An antibody against this site on the iron-sulfur cluster assembly accessory protein from Thiotrichales has to satisfy a mixed surface. Strands rich in nonpolar residues lie between a largely uncharged loop and an acidic one, so greasy side chains, polar backbone and negative charge all sit close together.

The target sequence is: MITVTPQAATQIRTASVQGNAIGLPLRIAIQQKPDGGLHYLMGFDDQQKDGDSTVETEGVTLVVDAASQPLAQGMSLDFVELEGKMEFIFINPNDPNYRAPQV

The starting antibody Fv is: VH: QVQLVQSGAEVKKPGSSVKVSCKASGGSSKLKFVHWVRQAPGQGLEWMGEIRIIVDKTDYNQRFKGRVTITADESTSTAYMELSSLRSEDTAVYYCARGRVRFGFRFFDIWGQGTLVTVSS VL: DIVMTQTPLSLSVTPGQPASISCRSSQSLVNIFGHNALHWYLQKPGQSPQLLIYEVSNRASGVPDRFSGSGSGTDFTLKISRVEAEDVGVYYCMQSVQSPLTFGQGTKLEIK

Here is the predicted structure of the unmutated complex.
């Protein structure tokens, strides 16, 4: 199951207002690279595809392509400051470059 | 396959209003987003506004604030643009266009044939 | 409002030769998802505009591969590798990163 932090959900809702995309799902697509790394694409999308998985959480709707669903299991989407800029990040245990936080 | 068919040309006097229709036909997809763009004779393109039909939300170019009203009828797949207090500078071809949203951006993939509105005394 | 500036405003090209059109914006067209909201339209003589390229480099359905787009941030380019007679018309770039959506002033392409 994909989770979204409150910070990320707030920013997603803000972006939907700015882009006149209120009520559109945020599409998440994950592609496995030949070297085993993961590539992430996301954005509001008015397209429906067969096999899409829909997740409603934190007042936002996410849509995940059928091919991306196994790679998205247990992933979190957050919105944090990195090097002076606010950015979305993917915290994904299925990503070979993922480092689990210390307990 | 999907077509946008607009109402016919109109001649209007200054100070009056015009309402242009835009009907989607063909295909099975519902009309979700409609944009209105105008082009004065020999000039470029100017975005007037948009309606997101399912949620009945509009987004207007503030240049036209108070004069433009964009509406839609979901049951007939028809959008409308009404421009009031017409002036000679409003003489233009008025286009409707079907909007799409991909990766957070809006763009238009299908345009209507255009409706010439002439404002003359 | 974001100002979109096209150069050149007019272009006369021998058939079979390449053409290049520049579009510059007064501010970045990158949204918070990292995507550039820049699109190209072609208006052939006597016709409605038609979508040519969306999101910088994606060709619309039915658009030949001699058309390509590139760029990021504030500087974008449309290229035609070999101009054909059917390519005549006015080319417009458009931004959709923020309202109001704004177009460049247009580039008229003619055949020599």
């Amino acid at each position: 199951m994909i989770t979204v932090t409150p910070q990320a959900a707030t920013q997603i809702r803000t972006a939907s207002v700015q882009g006149n995309a209120i009520g559109l799902p945020l599409r998440i697509a994950i592609q496995q690279k030949p070297d085993g790394g993961l590539h992430y694409l996301m954005g509001f999308d008015d397209q429906q595809k067969d096999g899409d998985s829909t997740v409603e959480t934190e007042g936002v709707t996410l849509v995940v392509d059928a091919a991306s669903q196994p790679l998205a299991q247990g992933m979190s989407l957050d919105f944090v400051e990195l090097e002076g800029k606010m950015e979305f990040i993917f915290i994904n245990p299925n990503d070979p470059n993922y480092r689990a936080p210390q307990v | 396959q999907v077509q946008l068919v607009q109402s016919g040309a109109e001649v209007k006097k200054p100070g009056s209003s015009v309402k242009v229709s835009c009907k989607a036909s063909g295909g099975s997809s519902k009309l979700k987003f409609v944009h209105w763009v105008r082009q004065a004779p020999g000039q470029g393109l100017e975005w007037m506004g948009e309606i997101r039909i399912i949620v009945d939300k509009t987004d207007y170019n503030q240049r036209f604030k108070g004069r433009v009203t964009i509406t839609a009828d979901e049951s007939t797949s028809t959008a409308y643009m009404e421009l009031s207090s017409l002036r000679s500078e409003d003489t233009a071809v008025y286009y409707c266009a079907r909007g799409r949203v991909r990766f957070g951006f809006r763009f238009f993939d299908i345009w209507g044939q255009g409706t010439l509105v002439t404002v003359s005394s | 409002d974001i100002v979109m500036t096209q150069t050149p405003l007019s272009l006369s090209v021998t058939p079979g030769q390449p053409a290049s059109i520049s579009c510059r914006s007064s501010q970045s067209l990158v949204n918070i998802f990292g995507h550039n909201a820049l699109h190209w339209y072609l208006q052939k003589p006597g016709q409605s505009p038609q979508l040519l390229i969306y999101e910088v480099s994606n060709r619309a359905s039915g658009v030949p591969d001699r058309f390509s787009g590139s760029g990021s941030g504030t500087d974008f380019t449309l290229k035609i590798s070999r101009v054909e007679a059917e390519d005549v018309g006015v080319y417009y770039c458009m931004q959709s990163v923020q309202s109001p959506l704004t177009f460049g002033q247009g580039t008229k392409l003619e055949i020599k």

Nothing here is measured in a lab: the structures are computed, and each effect is judged by how a model rates the predicted interface. Antibody residues are marked VH or VL and numbered sequentially along each chain. Each variant is compared with the parent sequence, meaning the best design up to that point.

## Variant 1: VH Arg52Asn

In CDR-H2, VH Arg52 hydrogen-bonds to the backbone of target Ile22 and rests against Leu24. With asparagine here, the antibody is far more likely to bind, by the model, and this variant becomes the parent sequence.

VH Asn52 bonds to the backbone of both Asn20 and Ile22 in the target. VH Ile54 now meets target Leu24 and VH Val55 meets target Ile22, although VH Phe33 loses touch with target Asp46. The short amide probably lets CDR-H2 settle closer to the target loop.

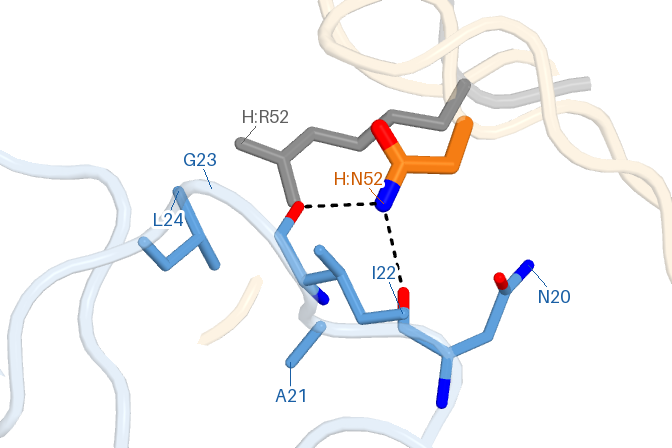
VH Arg52Asn, with the old side chain in gray, the new one in orange, and target Asn20, Ala21, Ile22, Gly23 and Leu24 in blue. In every panel, a dashed line is a polar contact in that particular model; the text goes by what most predictions agree on, which may be fewer bonds.

## Variant 2: VH Lys57Arg

VH Lys57, also in CDR-H2, only grazes target Val17, Asn20 and Ile22. Arginine is predicted to be harmless but no improvement, so lysine stays. The new side chain leans on target Ile22, a contact that seems to add little at the rim of the site.

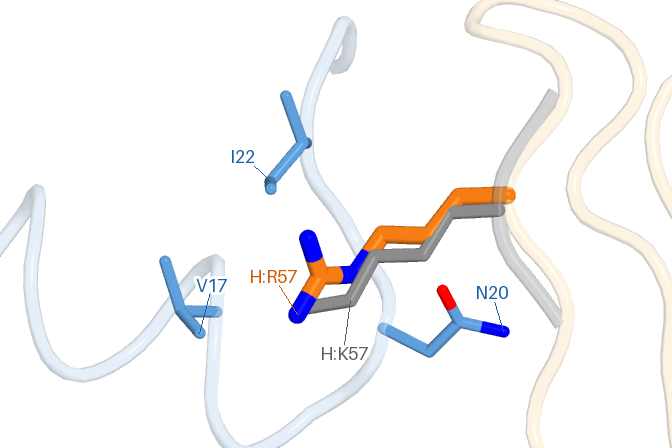
VH Lys57Arg beside target Val17, Asn20 and Ile22.

## Variant 3: VL Phe33Thr

The ring of VL Phe33, in CDR-L1, lies across target Leu26, Met42, Gly43, Phe44 and Phe88. Changing it to threonine is predicted to be very harmful, and the parent sequence stands.

Threonine makes only glancing contact with target Met42, and VL His35 loses its hydrogen bond to that residue's backbone. A small polar side chain apparently cannot cover this broad nonpolar patch or keep its neighbor in place.

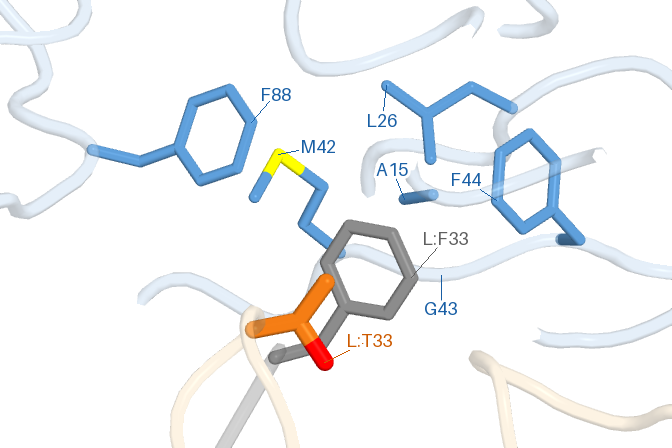
VL Phe33Thr with target Ala15, Leu26, Met42, Gly43, Phe44 and Phe88.

## Variant 4: VH Phe33Asn

VH Phe33, in CDR-H1, sits against target Leu24. By the model, the asparagine variant is much less likely to bind, and it is dropped. VH Asn33 finds no lasting partner on the target, presumably because the amide is too short and too polar to replace a ring against leucine.

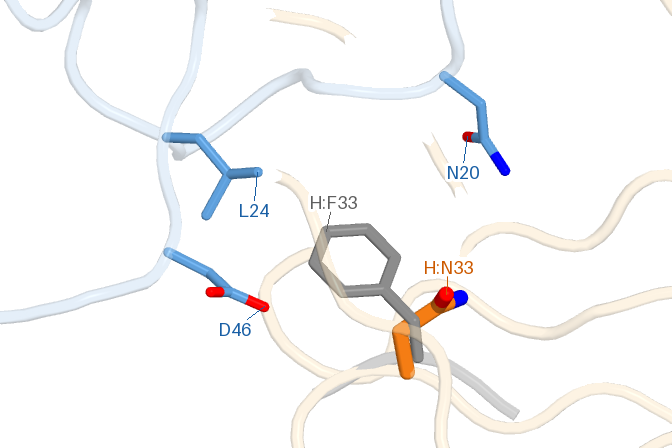
VH Phe33Asn near target Asn20, Leu24 and Asp46.

## Variant 5: VH Lys32Ala

Next door, VH Lys32 donates a hydrogen bond to the backbone of target Asp46. Trimming it to alanine is predicted to be harmful, so lysine is retained. Alanine has no stable contact with the target. The missing bond is the likely cost, perhaps along with the loss of positive charge near an acidic loop.

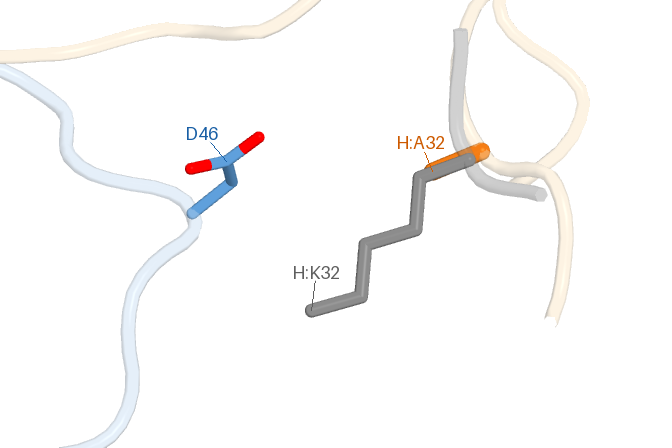
VH Lys32Ala and target Asp46.

## Variant 6: VH Asn52Thr

VH Asn52 holds the backbone of target Asn20 and Ile22 through hydrogen bonds. Threonine makes the antibody far less likely to bind, by the model, and asparagine remains.

VH Thr52 merely brushes target Asn20, and VH Ile54 comes away from target Leu24. Since both arginine and threonine fare much worse here, the position seems to need the particular reach and bonding geometry of the amide, beyond small size or polarity.

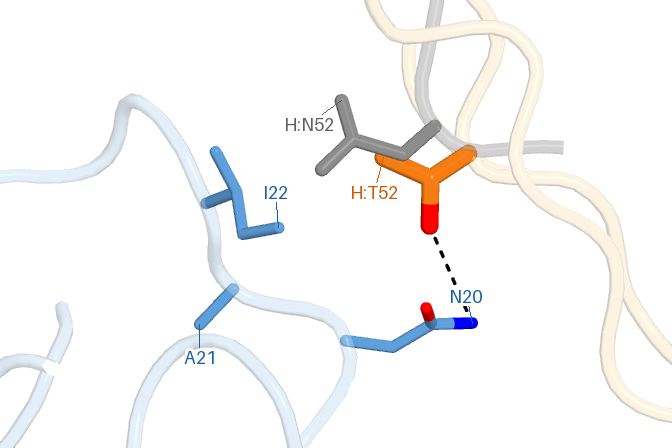
VH Asn52Thr beside target Asn20, Ala21 and Ile22.

## Variant 7: VH Ser29Phe

VH Ser29 lies in CDR-H1 without any persistent target contact. The change to phenylalanine is predicted to be harmless, but it brings no gain and is not kept. The ring does not engage the target either, which probably explains why the extra bulk goes unnoticed.

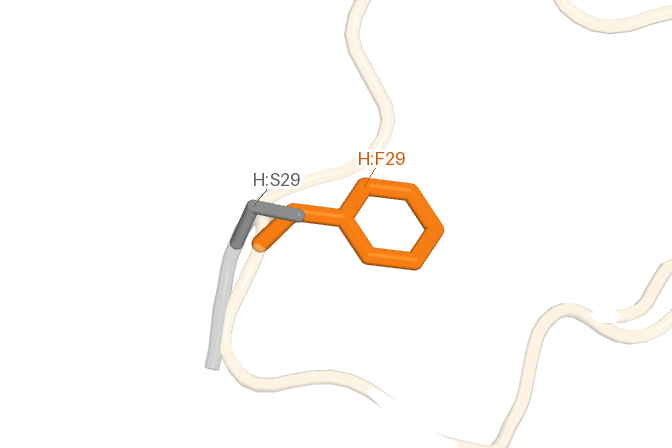
VH Ser29Phe, with no target residue close enough to be drawn.

## Variant 8: VH Arg106Phe

In CDR-H3, VH Arg106 skims target Gly19 and Asn20. The model finds the phenylalanine variant about as likely to bind, leaving the parent sequence unchanged.

The ring skims the same residues. Elsewhere, VH Val101 gains contact with target Asp46 while VH Phe103 loses contact with target Arg27. Neither arginine nor phenylalanine appears to get a useful hold here.

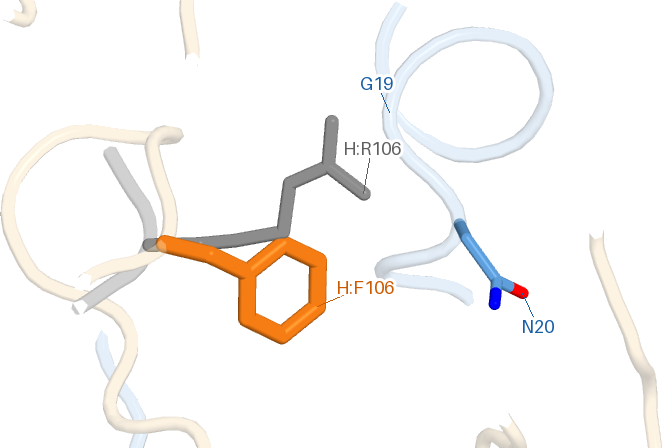
VH Arg106Phe near target Gly19 and Asn20.

## Variant 9: VH Arg100Tyr

VH Arg100, in CDR-H3, lies against target Asp46 and forms a salt bridge with it. Tyrosine is predicted to be harmful and is set aside.

The phenol hardly reaches that aspartate. VH Phe33 picks up contact with it, while VH Arg102 loses a hydrogen bond to target Gln47. Neutral rings seem a poor substitute for a positive charge facing the carboxylate.

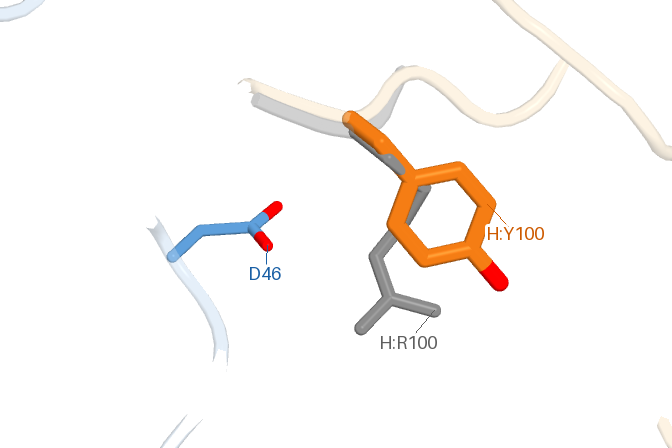
VH Arg100Tyr and target Asp46.

## Variant 10: VH Val55Leu

VH Val55, in CDR-H2, nestles against target Ile22. Leucine adds just one carbon, yet it is predicted to be very harmful, and valine stays.

Leucine still touches target Ile22, but VH Asn52 loses its bond to the backbone of target Asn20, and VH Ile54 parts from target Leu24. The longer, differently branched side chain may wedge the loops apart. A conservative change can keep its own contact while spoiling those around it.

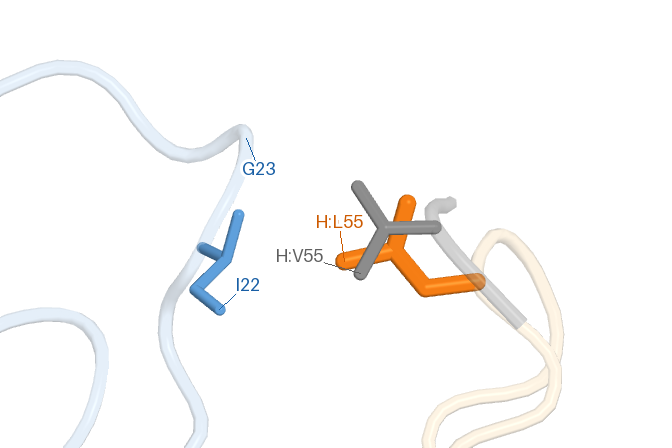
VH Val55Leu beside target Ile22 and Gly23.

## Variant 11: VH Arg106Lys

The parent sequence still has VH Arg106, in faint contact with target Gly19 and Asn20. Lysine is predicted to be helpful and is carried forward.

VH Lys106 hydrogen-bonds to the backbone of target Gly19. Target Asn20 also trades a hydrogen bond with VH Glu50 for one with the backbone of VH Lys57. Lysine's compact, flexible tip probably reaches a carbonyl that arginine's broad guanidinium fits poorly and phenylalanine cannot bond to.

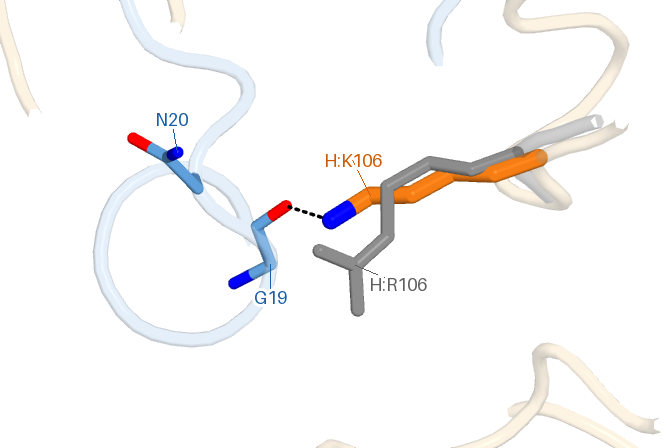
VH Arg106Lys near target Gly19 and Asn20.

## Variant 12: VH Phe105Thr

Although it lies within CDR-H3, VH Phe105 has no sustained contact with the target. By the model, threonine makes the antibody more likely to bind, and it joins the parent sequence.

Threonine stays clear of the target too. VH Arg100 gains close contact with target Asp46, while VH Arg102 gives up its salt bridge to that residue and its contacts with target Gln47. These shifts do not readily explain the gain, though an effect on loop shape is possible.

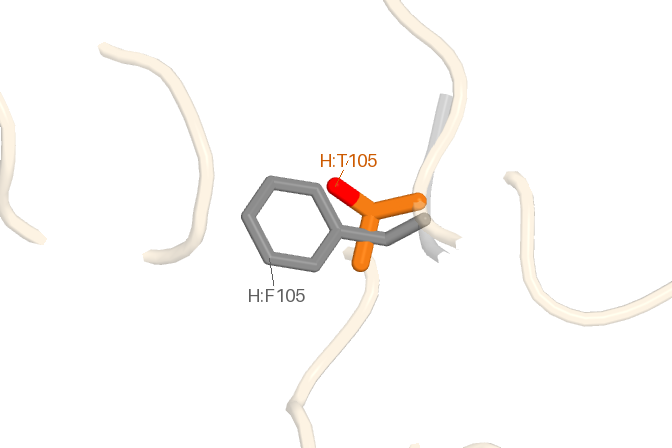
VH Phe105Thr, with no target residue near enough to appear.

## Variant 13: VH Phe33Tyr

Here VH Phe33, which rests on target Leu24, receives a hydroxyl group. The change is predicted to be harmless, with no advantage, so phenylalanine is kept.

Tyrosine preserves the leucine contact and bonds to the backbone of target Asn20, and VH Glu50 regains its bond to that asparagine. Set beside VH Phe33Asn, this suggests that the ring is what matters. Added hydrogen bonds may only repay the cost of displacing water.

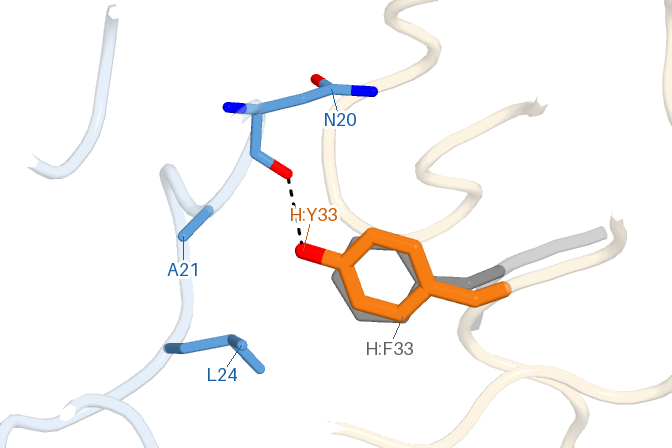
VH Phe33Tyr with target Asn20, Ala21 and Leu24.

## Variant 14: VH Gly104Asp

VH Gly104, in CDR-H3, pairs backbone to backbone with target Phe44. With aspartate, the antibody is about equally likely to bind, by the model, and glycine remains. The hydrogen bond survives, the new side chain touches target Phe44, and VL Phe33 gains contact with target Ala15. The position seems to work mainly through its backbone.

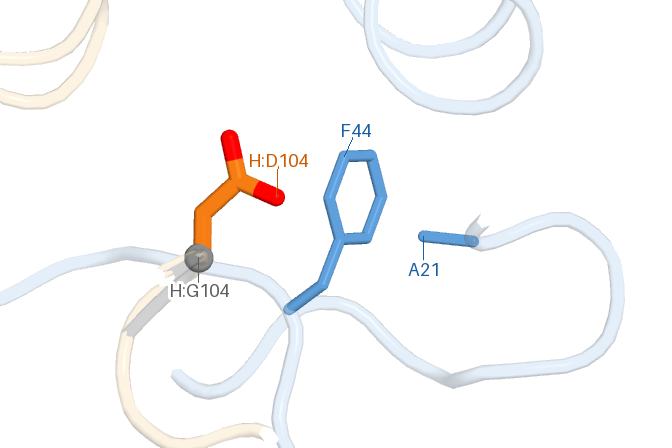
VH Gly104Asp beside target Ala21 and Phe44.

## Variant 15: VH Val101Arg

VH Val101, in CDR-H3, touches target Leu24, Phe44 and Asp46, and its backbone hydrogen-bonds to both the backbone and side chain of that aspartate. Arginine is predicted to be harmless without being helpful, and it is not adopted.

Contact with target Phe44 disappears, the other interactions persist, and arginine adds bonds to the backbone of target Gly19 and Asn20. Gains and losses plausibly cancel around an intact backbone anchor.

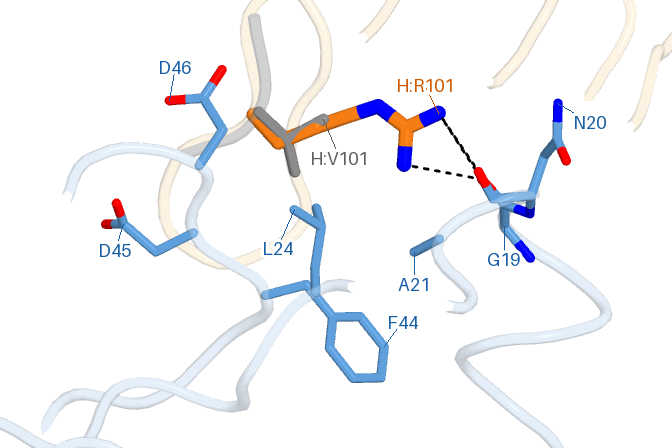
VH Val101Arg among target Gly19, Asn20, Leu24, Phe44 and Asp46.

## The resulting design

The best design combines VH Arg52Asn + VH Phe105Thr + VH Arg106Lys. By the model, it is far more likely to bind than the starting antibody, and its interface is predicted with confidence.

Its sequence is: VH: QVQLVQSGAEVKKPGSSVKVSCKASGGSSKLKFVHWVRQAPGQGLEWMGEINIIVDKTDYNQRFKGRVTITADESTSTAYMELSSLRSEDTAVYYCARGRVRFGTKFFDIWGQGTLVTVSS VL: DIVMTQTPLSLSVTPGQPASISCRSSQSLVNIFGHNALHWYLQKPGQSPQLLIYEVSNRASGVPDRFSGSGSGTDFTLKISRVEAEDVGVYYCMQSVQSPLTFGQGTKLEIK

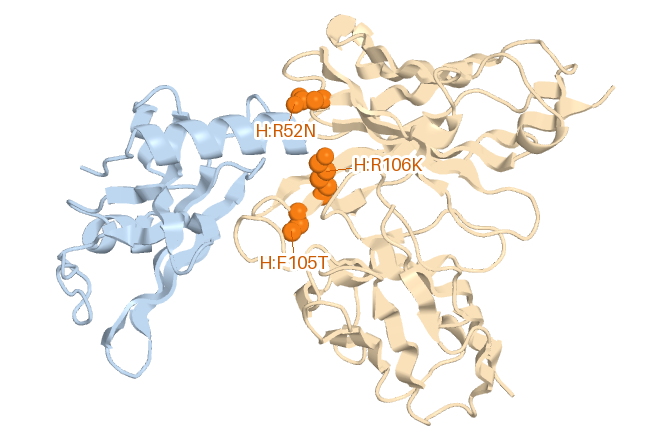
The whole final complex, with the target in pale blue, the antibody in pale orange, and side chains that differ from the start as orange spheres.

## What this target wants

The predictions favor aromatic rings on the target's nonpolar surfaces: VL Phe33 over the strand patch around Met42 and Phe44, and phenylalanine or tyrosine at VH position 33 against Leu24. At target Asp46 they favor positive side chains, with VH Arg100 facing the carboxylate and VH Lys32 the backbone. VH Val101, Phe103 and Gly104 anchor CDR-H3 through backbone bonds to target Asp46 and Phe44, and the side-chain changes tried at VH positions 101 and 104 are tolerated.

Along target Gly19 to Leu24, the model prefers a precise fit: VH Asn52 and VH Lys106 to bond with the backbone, and VH Ile54 and a compact VH Val55 to supply nonpolar contact. It also prefers threonine to phenylalanine at VH position 105, for unclear reasons. The changes it disfavors are swapping the contacting rings at VH and VL position 33 for small polar groups, removing the positive charge at VH position 32 or 100, and disturbing CDR-H2 with arginine or threonine at VH position 52 or leucine at VH position 55.